# A minibinder against a strand and helix of a HIT family protein

An arginine stood out at this site on a HIT family protein from Betaproteobacteria. It followed a run of hydrophobic residues on a strand and offered a partner both a positive charge and backbone hydrogen bonding.

Target sequence: MNNKEATCELCDQDGGEVIFRNDFLRVVLVKDADYPGFCRVICNAHIAEMTDLEIHQRSNMMMTVCKVEQALREVLQPDKINLASLGNMTPHLHWHVIPRFEYDKHFPQPIWGVAQREGKSLLPLDWRSRVIKNIVTQLSISVAPI

Starting minibinder, 75 residues: QNHGRVLSLSDAEAFILRFAAAAREKGVKVSDEEVQELLNIVRAGSFQMNRSEMFRFLQGYLDAEPVTPEDVADQ

A model of the two together, with the target as the first chain:
Amino acid sequence: MNNKEATCELCDQDGGEVIFRNDFLRVVLVKDADYPGFCRVICNAHIAEMTDLEIHQRSNMMMTVCKVEQALREVLQPDKINLASLGNMTPHLHWHVIPRFEYDKHFPQPIWGVAQREGKSLLPLDWRSRVIKNIVTQLSISVAPI
Amino acid sequence: QNHGRVLSLSDAEAFILRFAAAAREKGVKVSDEEVQELLNIVRAGSFQMNRSEMFRFLQGYLDAEPVTPEDVADQ
């Protein structure tokens, strides 16, 4: 019987500062001074792909991603949100949710691309508290399809 | 093996109240409405955090950087 798991960063560590966790997924805030509000929605189980999830779990994952996006838009009013799953380095299902501003370090490039400028932040000092509060509020609201 | 287990509802509620009291002693503005909202969140039943995670969450939620783990430790 094979009881060994492959070493996985997202199995062994949270992937950021946890701001929401249930039995299926967690939402974390990534500590990155260049990208305030950068969040990850991470499947708790070691599952590699969206289509490895049961249909209702896929829907729940994407609903959560959209709720995180909505909360970030309301609080930070970014110029754009970037959504990306990727996972080549860590093949454990997670979504990046990244507020983007035209003044940020890489705009219009992906944050993993070529730096375009030094970047700056024009956010109020309490942005982090406000982001956390709004994400938790959005995730605590049950939304039934019509 | 050496992480804390998920807080029970009653332990989470007690931790919120202790954290809020500690934050107020440190001069952090913590409203009764914020405390009630936190209690409602954990009572909704989808919130699963251990003690360390709860501490960091409350610190961020309440903008309470002056509060340390020692301020809310059980003795």

All complexes described here were modeled, and every binding outcome was a prediction drawn from them, not a measurement.

At the start, that arginine, target Arg21, formed a salt bridge with binder Glu53 and paired backbones with binder Gln48. The binder's second and third helices met a target helix bearing Ser129, Ile132, Lys133 and Val136. Each variant was made from the best binder so far, the incumbent.

## Gln48Asp/Tyr61Leu

Loop residue Gln48 lay against target Asn22 as well as bonding to Arg21. Tyr61, in helix 3, rested on target Ile132 and Lys133 and made a backbone hydrogen bond with Ser129. Think of Gln48Asp/Tyr61Leu as a large downgrade to predicted binding. No reliable binding mode emerged. Leucine may have covered the helix too sparsely, though either replacement could have been responsible.

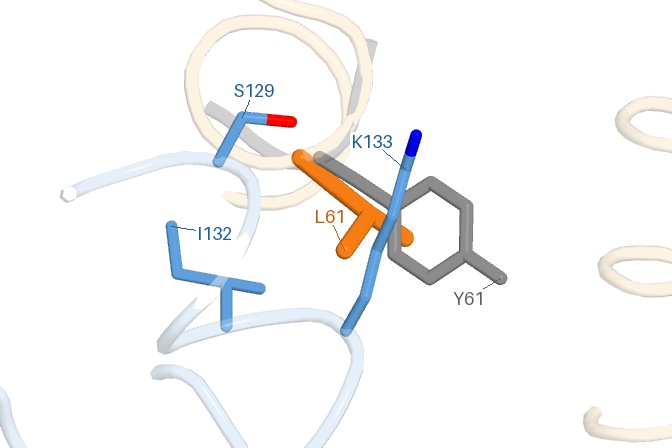
Tyr61Leu laid onto the earlier pose beside target Ser129, Ile132 and Lys133, with the old side chain gray, the new one orange and target residues blue. Here and below, any dashes link polar atoms that lie close in one sampled model; the text follows the consensus of the predictions, so the two can differ.

## Met49Trp

Met49 reached from a binder loop to target Val18 and Ile19. The modeled interaction between the target and the Met49Trp variant suffered. Tryptophan found no lasting contact, suggesting that a rigid indole could not follow the strand surface as flexible methionine had.

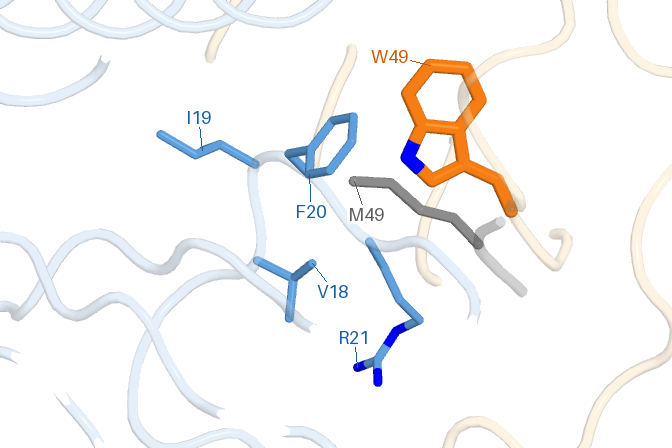
Met49Trp with target Val18, Ile19, Phe20 and Arg21.

## Glu34Ala/Asp63Gln

Glu34, in helix 2, formed a salt bridge with target Lys133, while loop residue Asp63 grazed target Asp126 and Ser129. With Glu34Ala/Asp63Gln in place, the binder was predicted to hold the target far more loosely. It could not be positioned with confidence. Losing the salt bridge was a plausible cause, but both acidic groups disappeared together.

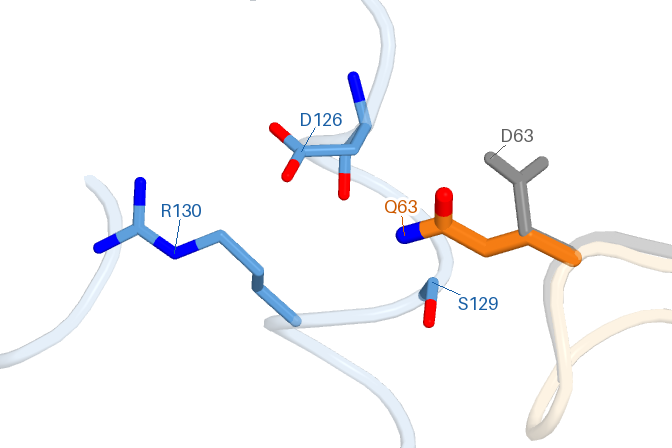
Asp63Gln overlaid on the earlier pose, near target Asp126, Ser129 and Arg130.

## Val6Pro/Ser46Val

Of these binder loop residues, Val6 had no consistent target contact and Ser46 brushed target Phe20, Arg21 and Asn22. With Val6Pro/Ser46Val, binding was expected to be comparable. Val46 settled against Phe20, and binder His3 gained a hydrogen bond to Arg21. These additions brought no evident advantage, and the starting design remained the incumbent.

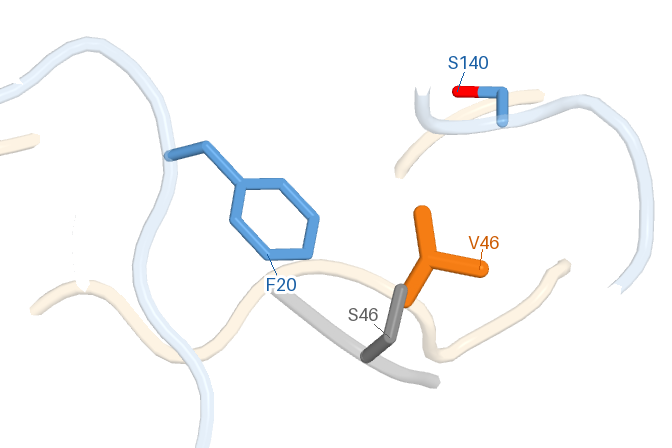
Ser46Val with target Phe20 and Ser140.

## Phe47Gln/Tyr61Glu

Loop residue Phe47 skimmed target Ile19 and Arg21, and Tyr61 covered target Ile132 and Lys133. Phe47Gln/Tyr61Glu amounted to a severe downgrade in computed binding. No dependable complex formed. A carboxylate beside Ile132 would probably be costly to strip of water, although the pairing left each replacement's share unresolved.

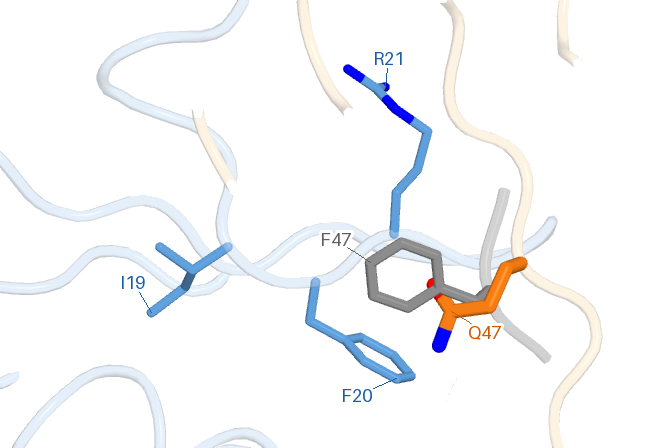
Phe47Gln placed on the earlier pose, with target Ile19, Phe20 and Arg21.

## Ser46Leu/Gly60Trp

Ser46 lay at the fringe of the target strand, and Gly60, in helix 3, lightly met target Arg128, Ser129 and Ile132. The predicted interaction with the Ser46Leu/Gly60Trp variant suffered greatly. Its placement became uncertain. Glycine lets helices approach closely, so tryptophan may have wedged them apart, though leucine could also have contributed.

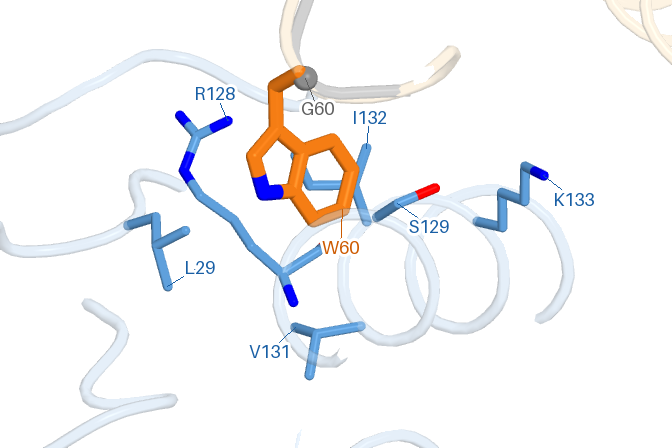
Gly60Trp laid onto the earlier pose among target Leu29, Arg128, Ser129, Val131, Ile132 and Lys133.

## Ile41Phe/Ala44Asn

In helix 2, Ile41 touched target Val136, whereas Ala44 had no regular partner. Once Ile41Phe/Ala44Asn was introduced, the binder was predicted to bind more tightly, and this variant became the incumbent.

Phe41 kept Val136 and also reached target Phe20, spanning helix and strand. Binder Glu53 gained contact with target Val18, and binder Tyr61 with Val136. Because Asn44 made no steady contact, the ring's longer hydrophobic reach was the likelier explanation, but it was not tested alone.

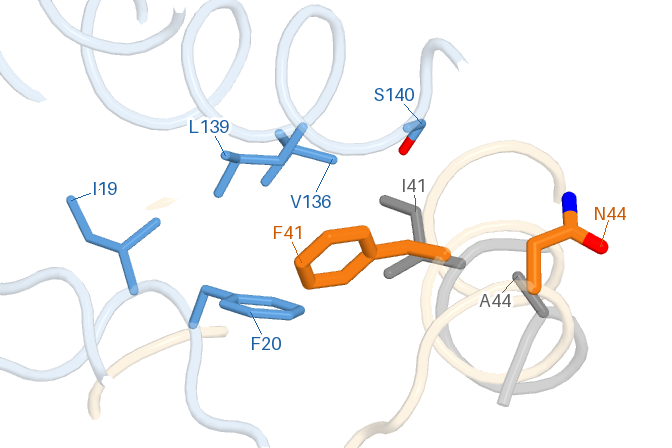
Ile41Phe/Ala44Asn with target Ile19, Phe20, Val136, Leu139 and Ser140.

## Phe57Trp

Phe57, in helix 3, sat among target Ile19, Ile132 and Val136. With Phe57Trp, binding was expected to be much poorer. The model gave no trustworthy arrangement. This aliphatic patch between strand and helix apparently accommodated a phenyl ring but not the larger indole.

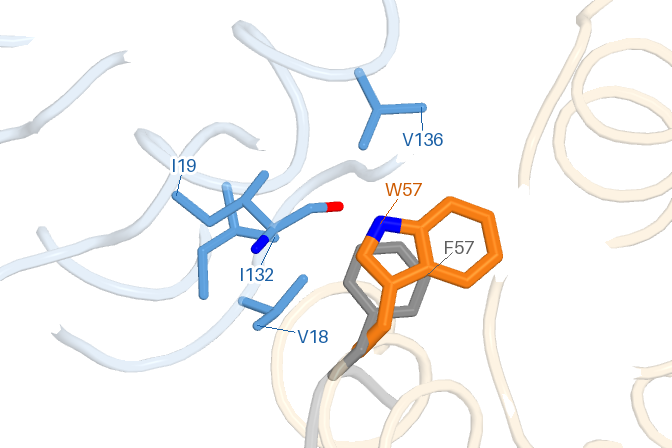
Phe57Trp with target Val18, Ile19, Ile132 and Val136.

## Gly60Lys

Binder Gly60 lay just within reach of target Arg128, Ser129 and Ile132. Think of Gly60Lys as a major downgrade to modeled binding. A well-defined complex was lost, as with the earlier tryptophan variant. Lack of room would explain both results, and repulsion from Arg128 may have added to lysine's cost.

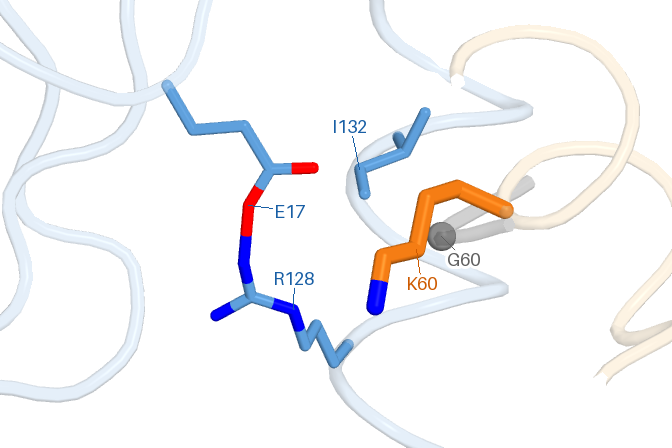
Gly60Lys with target Glu17, Arg128 and Ile132.

## Phe41Ile/Glu53Tyr

Phe41 bridged target Phe20 and Val136. Glu53, in helix 3, paired with target Arg21 and touched Val18, but lay near the like-charged Asp14. The computed interaction with the Phe41Ile/Glu53Tyr variant suffered badly, and no convincing pose remained. Isoleucine had been tolerated in the starting design, so the lost salt bridge or tyrosine's bulk probably mattered, outweighing any relief of repulsion.

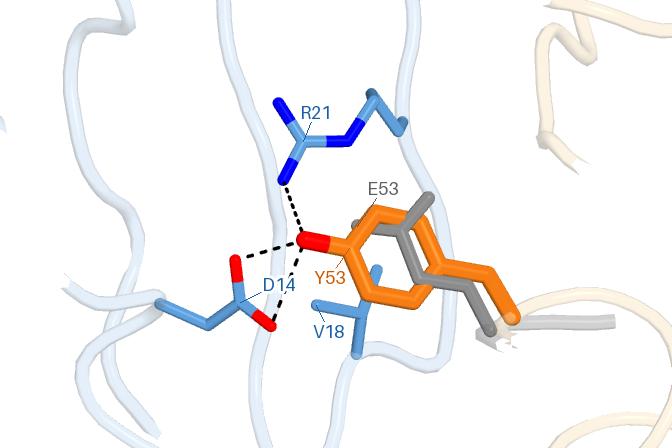
Glu53Tyr with target Asp14, Val18 and Arg21.

## Phe47Trp/Phe57Tyr

Phe47 only grazed target Arg21, while Phe57 nestled against target Ile19, Ile132 and Val136. Carrying Phe47Trp/Phe57Tyr, the binder was predicted to bind far more loosely. Its position was unresolved. A hydroxyl in that nonpolar patch might lack both space and a partner, consistent with Phe57Trp, although Trp47 could not be excluded as a cause.

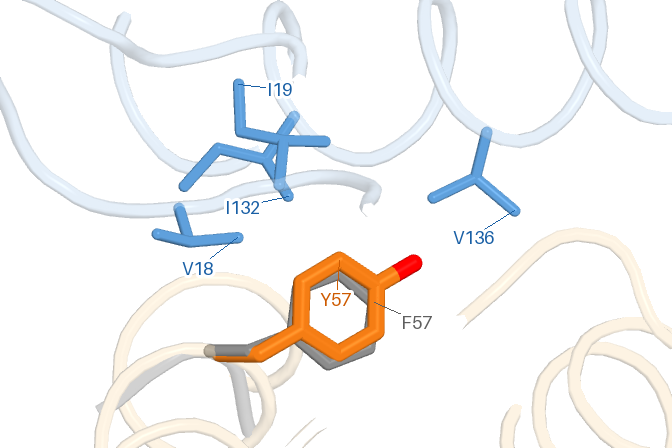
Phe57Tyr overlaid on the earlier pose, with target Val18, Ile19, Ile132 and Val136.

## Leu62Phe

Leu62, in helix 3, had no persistent contact with the target. With Leu62Phe, binding was expected to be better, and the replacement was carried forward. Phe62 only brushed target Ser129. Elsewhere, binder Glu37 gained contact with target Val136, and binder Glu53 lost its contact with target Val18. These small shifts did not clearly explain the gain.

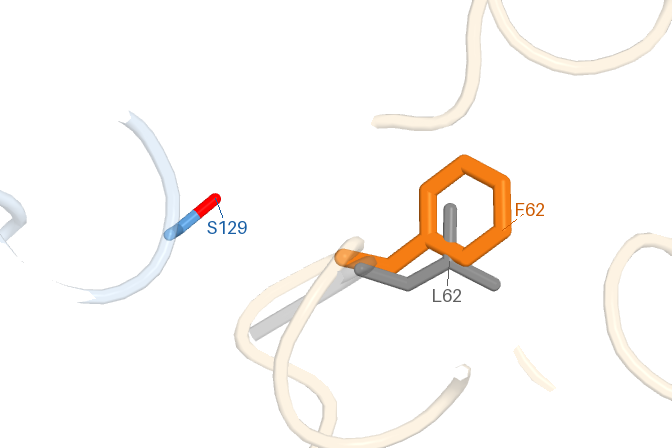
Leu62Phe with target Ser129.

## Gln48Phe

In the incumbent, Gln48 paired backbones with target Arg21, lay against Arg21 and Asn22, and hydrogen-bonded to Asp23. Gln48Phe proved neutral for predicted binding and was not retained. Phenylalanine preserved the backbone pairing, added a backbone hydrogen bond to Arg21, and traded the Asp23 bond for packing. The main chain seemed to matter more here than the choice between these side chains.

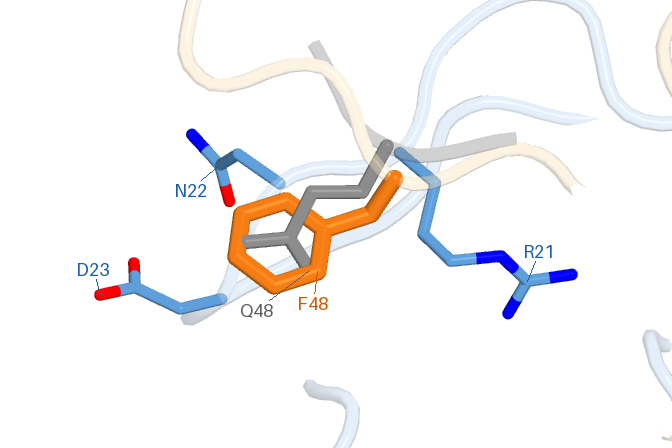
Gln48Phe with target Arg21, Asn22 and Asp23.

## Tyr61Met

Binder Tyr61 now covered target Ile132, Lys133 and Val136 and retained its backbone hydrogen bond with Ser129. The modeled interaction with the Tyr61Met variant suffered severely. No credible binding mode survived. This single replacement suggested that hydrophobic character alone was insufficient, and that the site preferred tyrosine's flat ring or its hydroxyl.

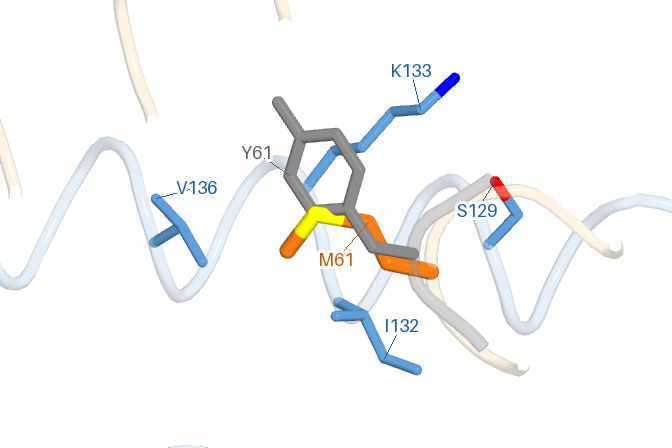
Tyr61Met placed on the earlier pose, with target Ser129, Ile132, Lys133 and Val136.

## Glu34Gln/Tyr61Trp

Both original residues engaged target Lys133, Glu34 through charge and Tyr61 through packing. Once Glu34Gln/Tyr61Trp was made, the binder was predicted to bind much more weakly. It had no secure placement. Keeping an aromatic ring did not suffice, perhaps because indole fitted poorly, because glutamine could not form the salt bridge, or both.

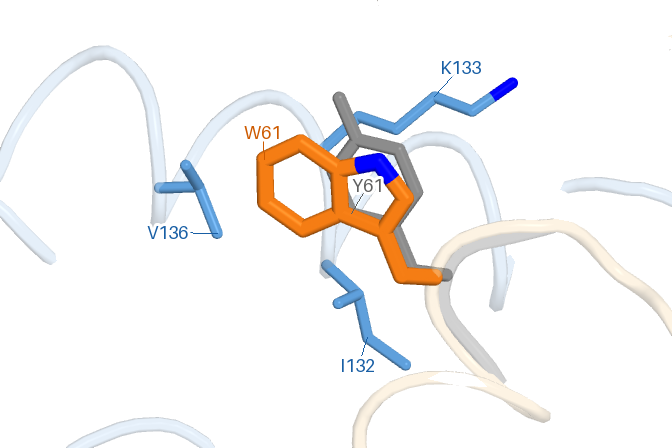
Tyr61Trp laid onto the earlier pose, with target Ile132, Lys133 and Val136.

## Gln48Asp/Tyr61Gln

Gln48 held the target segment from Arg21 to Asp23, and Tyr61 lay along the target helix. With Gln48Asp/Tyr61Gln, binding was expected to be far poorer. The binder moved to a different pose, in which Asp48 made a backbone hydrogen bond with target Lys120. Gln61 met target Pro124 and formed backbone-mediated hydrogen bonds with Leu125 and Arg130. These new contacts probably reflected the loss of the original fit.

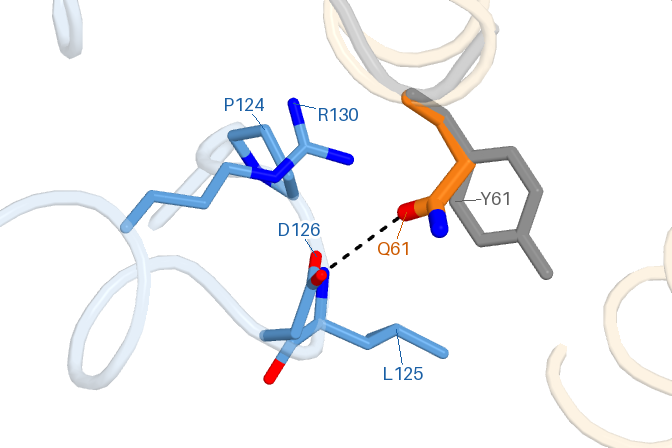
Tyr61Gln with the old binder laid onto the new pose, beside target Pro124, Leu125, Asp126 and Arg130.

## Phe47Gln/Arg56Asn

Phe47 by now rested on target Phe20, and Arg56, in helix 3, just reached target Glu17. Think of Phe47Gln/Arg56Asn as an upgrade to predicted binding. It became the incumbent.

Gln47 stayed against Phe20 and hydrogen-bonded to the backbone of target Ile19 and Arg21, while Asn56 remained marginal. An amide can both donate and accept hydrogen bonds, which suits an exposed strand and may explain the gain, though Arg56Asn could have contributed. In hindsight, the poor result for Phe47Gln/Tyr61Glu pointed toward the loss of tyrosine.

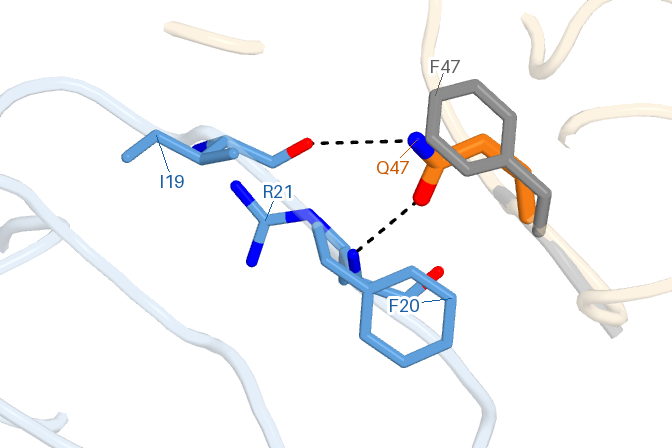
Phe47Gln with target Ile19, Phe20 and Arg21.

## Gln1Ser/Glu37His

The binder's terminal Gln1 skimmed target Asp12, Gln13 and Asp14. Glu37, in helix 2, lay against target Val136 and Thr137 and hydrogen-bonded to the latter. The computed interaction with the Gln1Ser/Glu37His variant suffered heavily, leaving no reliable complex. The shorter, stiffer histidine may have failed to reproduce glutamate's contacts, but its effect was not isolated.

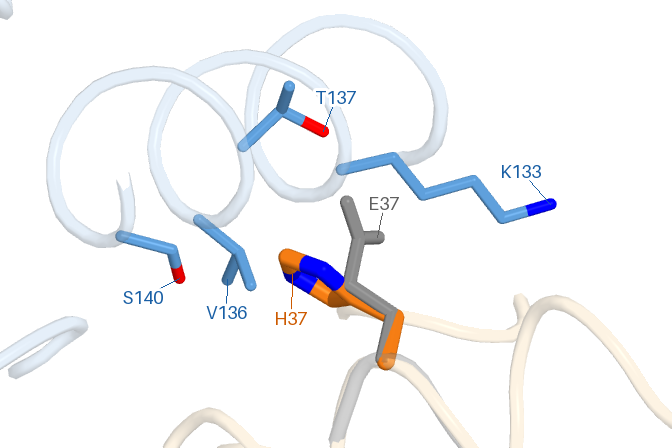
Glu37His overlaid on the earlier pose, with target Lys133, Val136, Thr137 and Ser140.

## The resulting design and the target's preferences

The best design combined Ile41Phe/Ala44Asn, Leu62Phe and Phe47Gln/Arg56Asn. Its predicted binding was far better than that of the start, and its interface was modeled with confidence.

Final sequence: QNHGRVLSLSDAEAFILRFAAAAREKGVKVSDEEVQELLNFVRNGSQQMNRSEMFNFLQGYFDAEPVTPEDVADQ

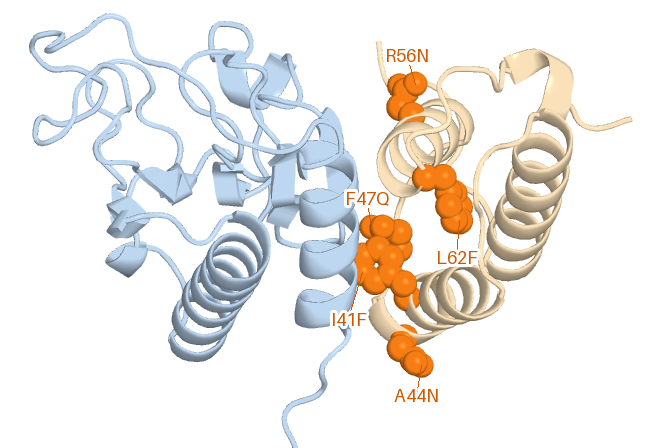
The whole final complex, with the target pale blue, the binder pale orange and side chains that differ from the start as orange spheres.

The predictions favored closely fitted hydrophobic side chains across the target's strand and helix. Single replacements supported binder Phe57 against target Ile19, Ile132 and Val136, binder Tyr61 along the helix, and a flexible Met49 over target Val18 and Ile19. They also favored glycine at binder position 60 and, for less clear reasons, phenylalanine at 62.

On the weaker evidence of paired replacements, the predictions favored binder Phe41, which finally touched target Phe20, Val136 and Leu139, and a glutamine at 47 to bond with the strand backbone. The same held for binder Glu34, Glu37 and Glu53, facing target Lys133, Thr137 and Arg21 respectively. Binder position 48 kept its backbone pairing with Arg21 as either glutamine or phenylalanine.

The binder changes to avoid, according to the models, were added bulk at 49, 57 or 60, replacement of Tyr61 and, more tentatively, removal of the interface glutamates.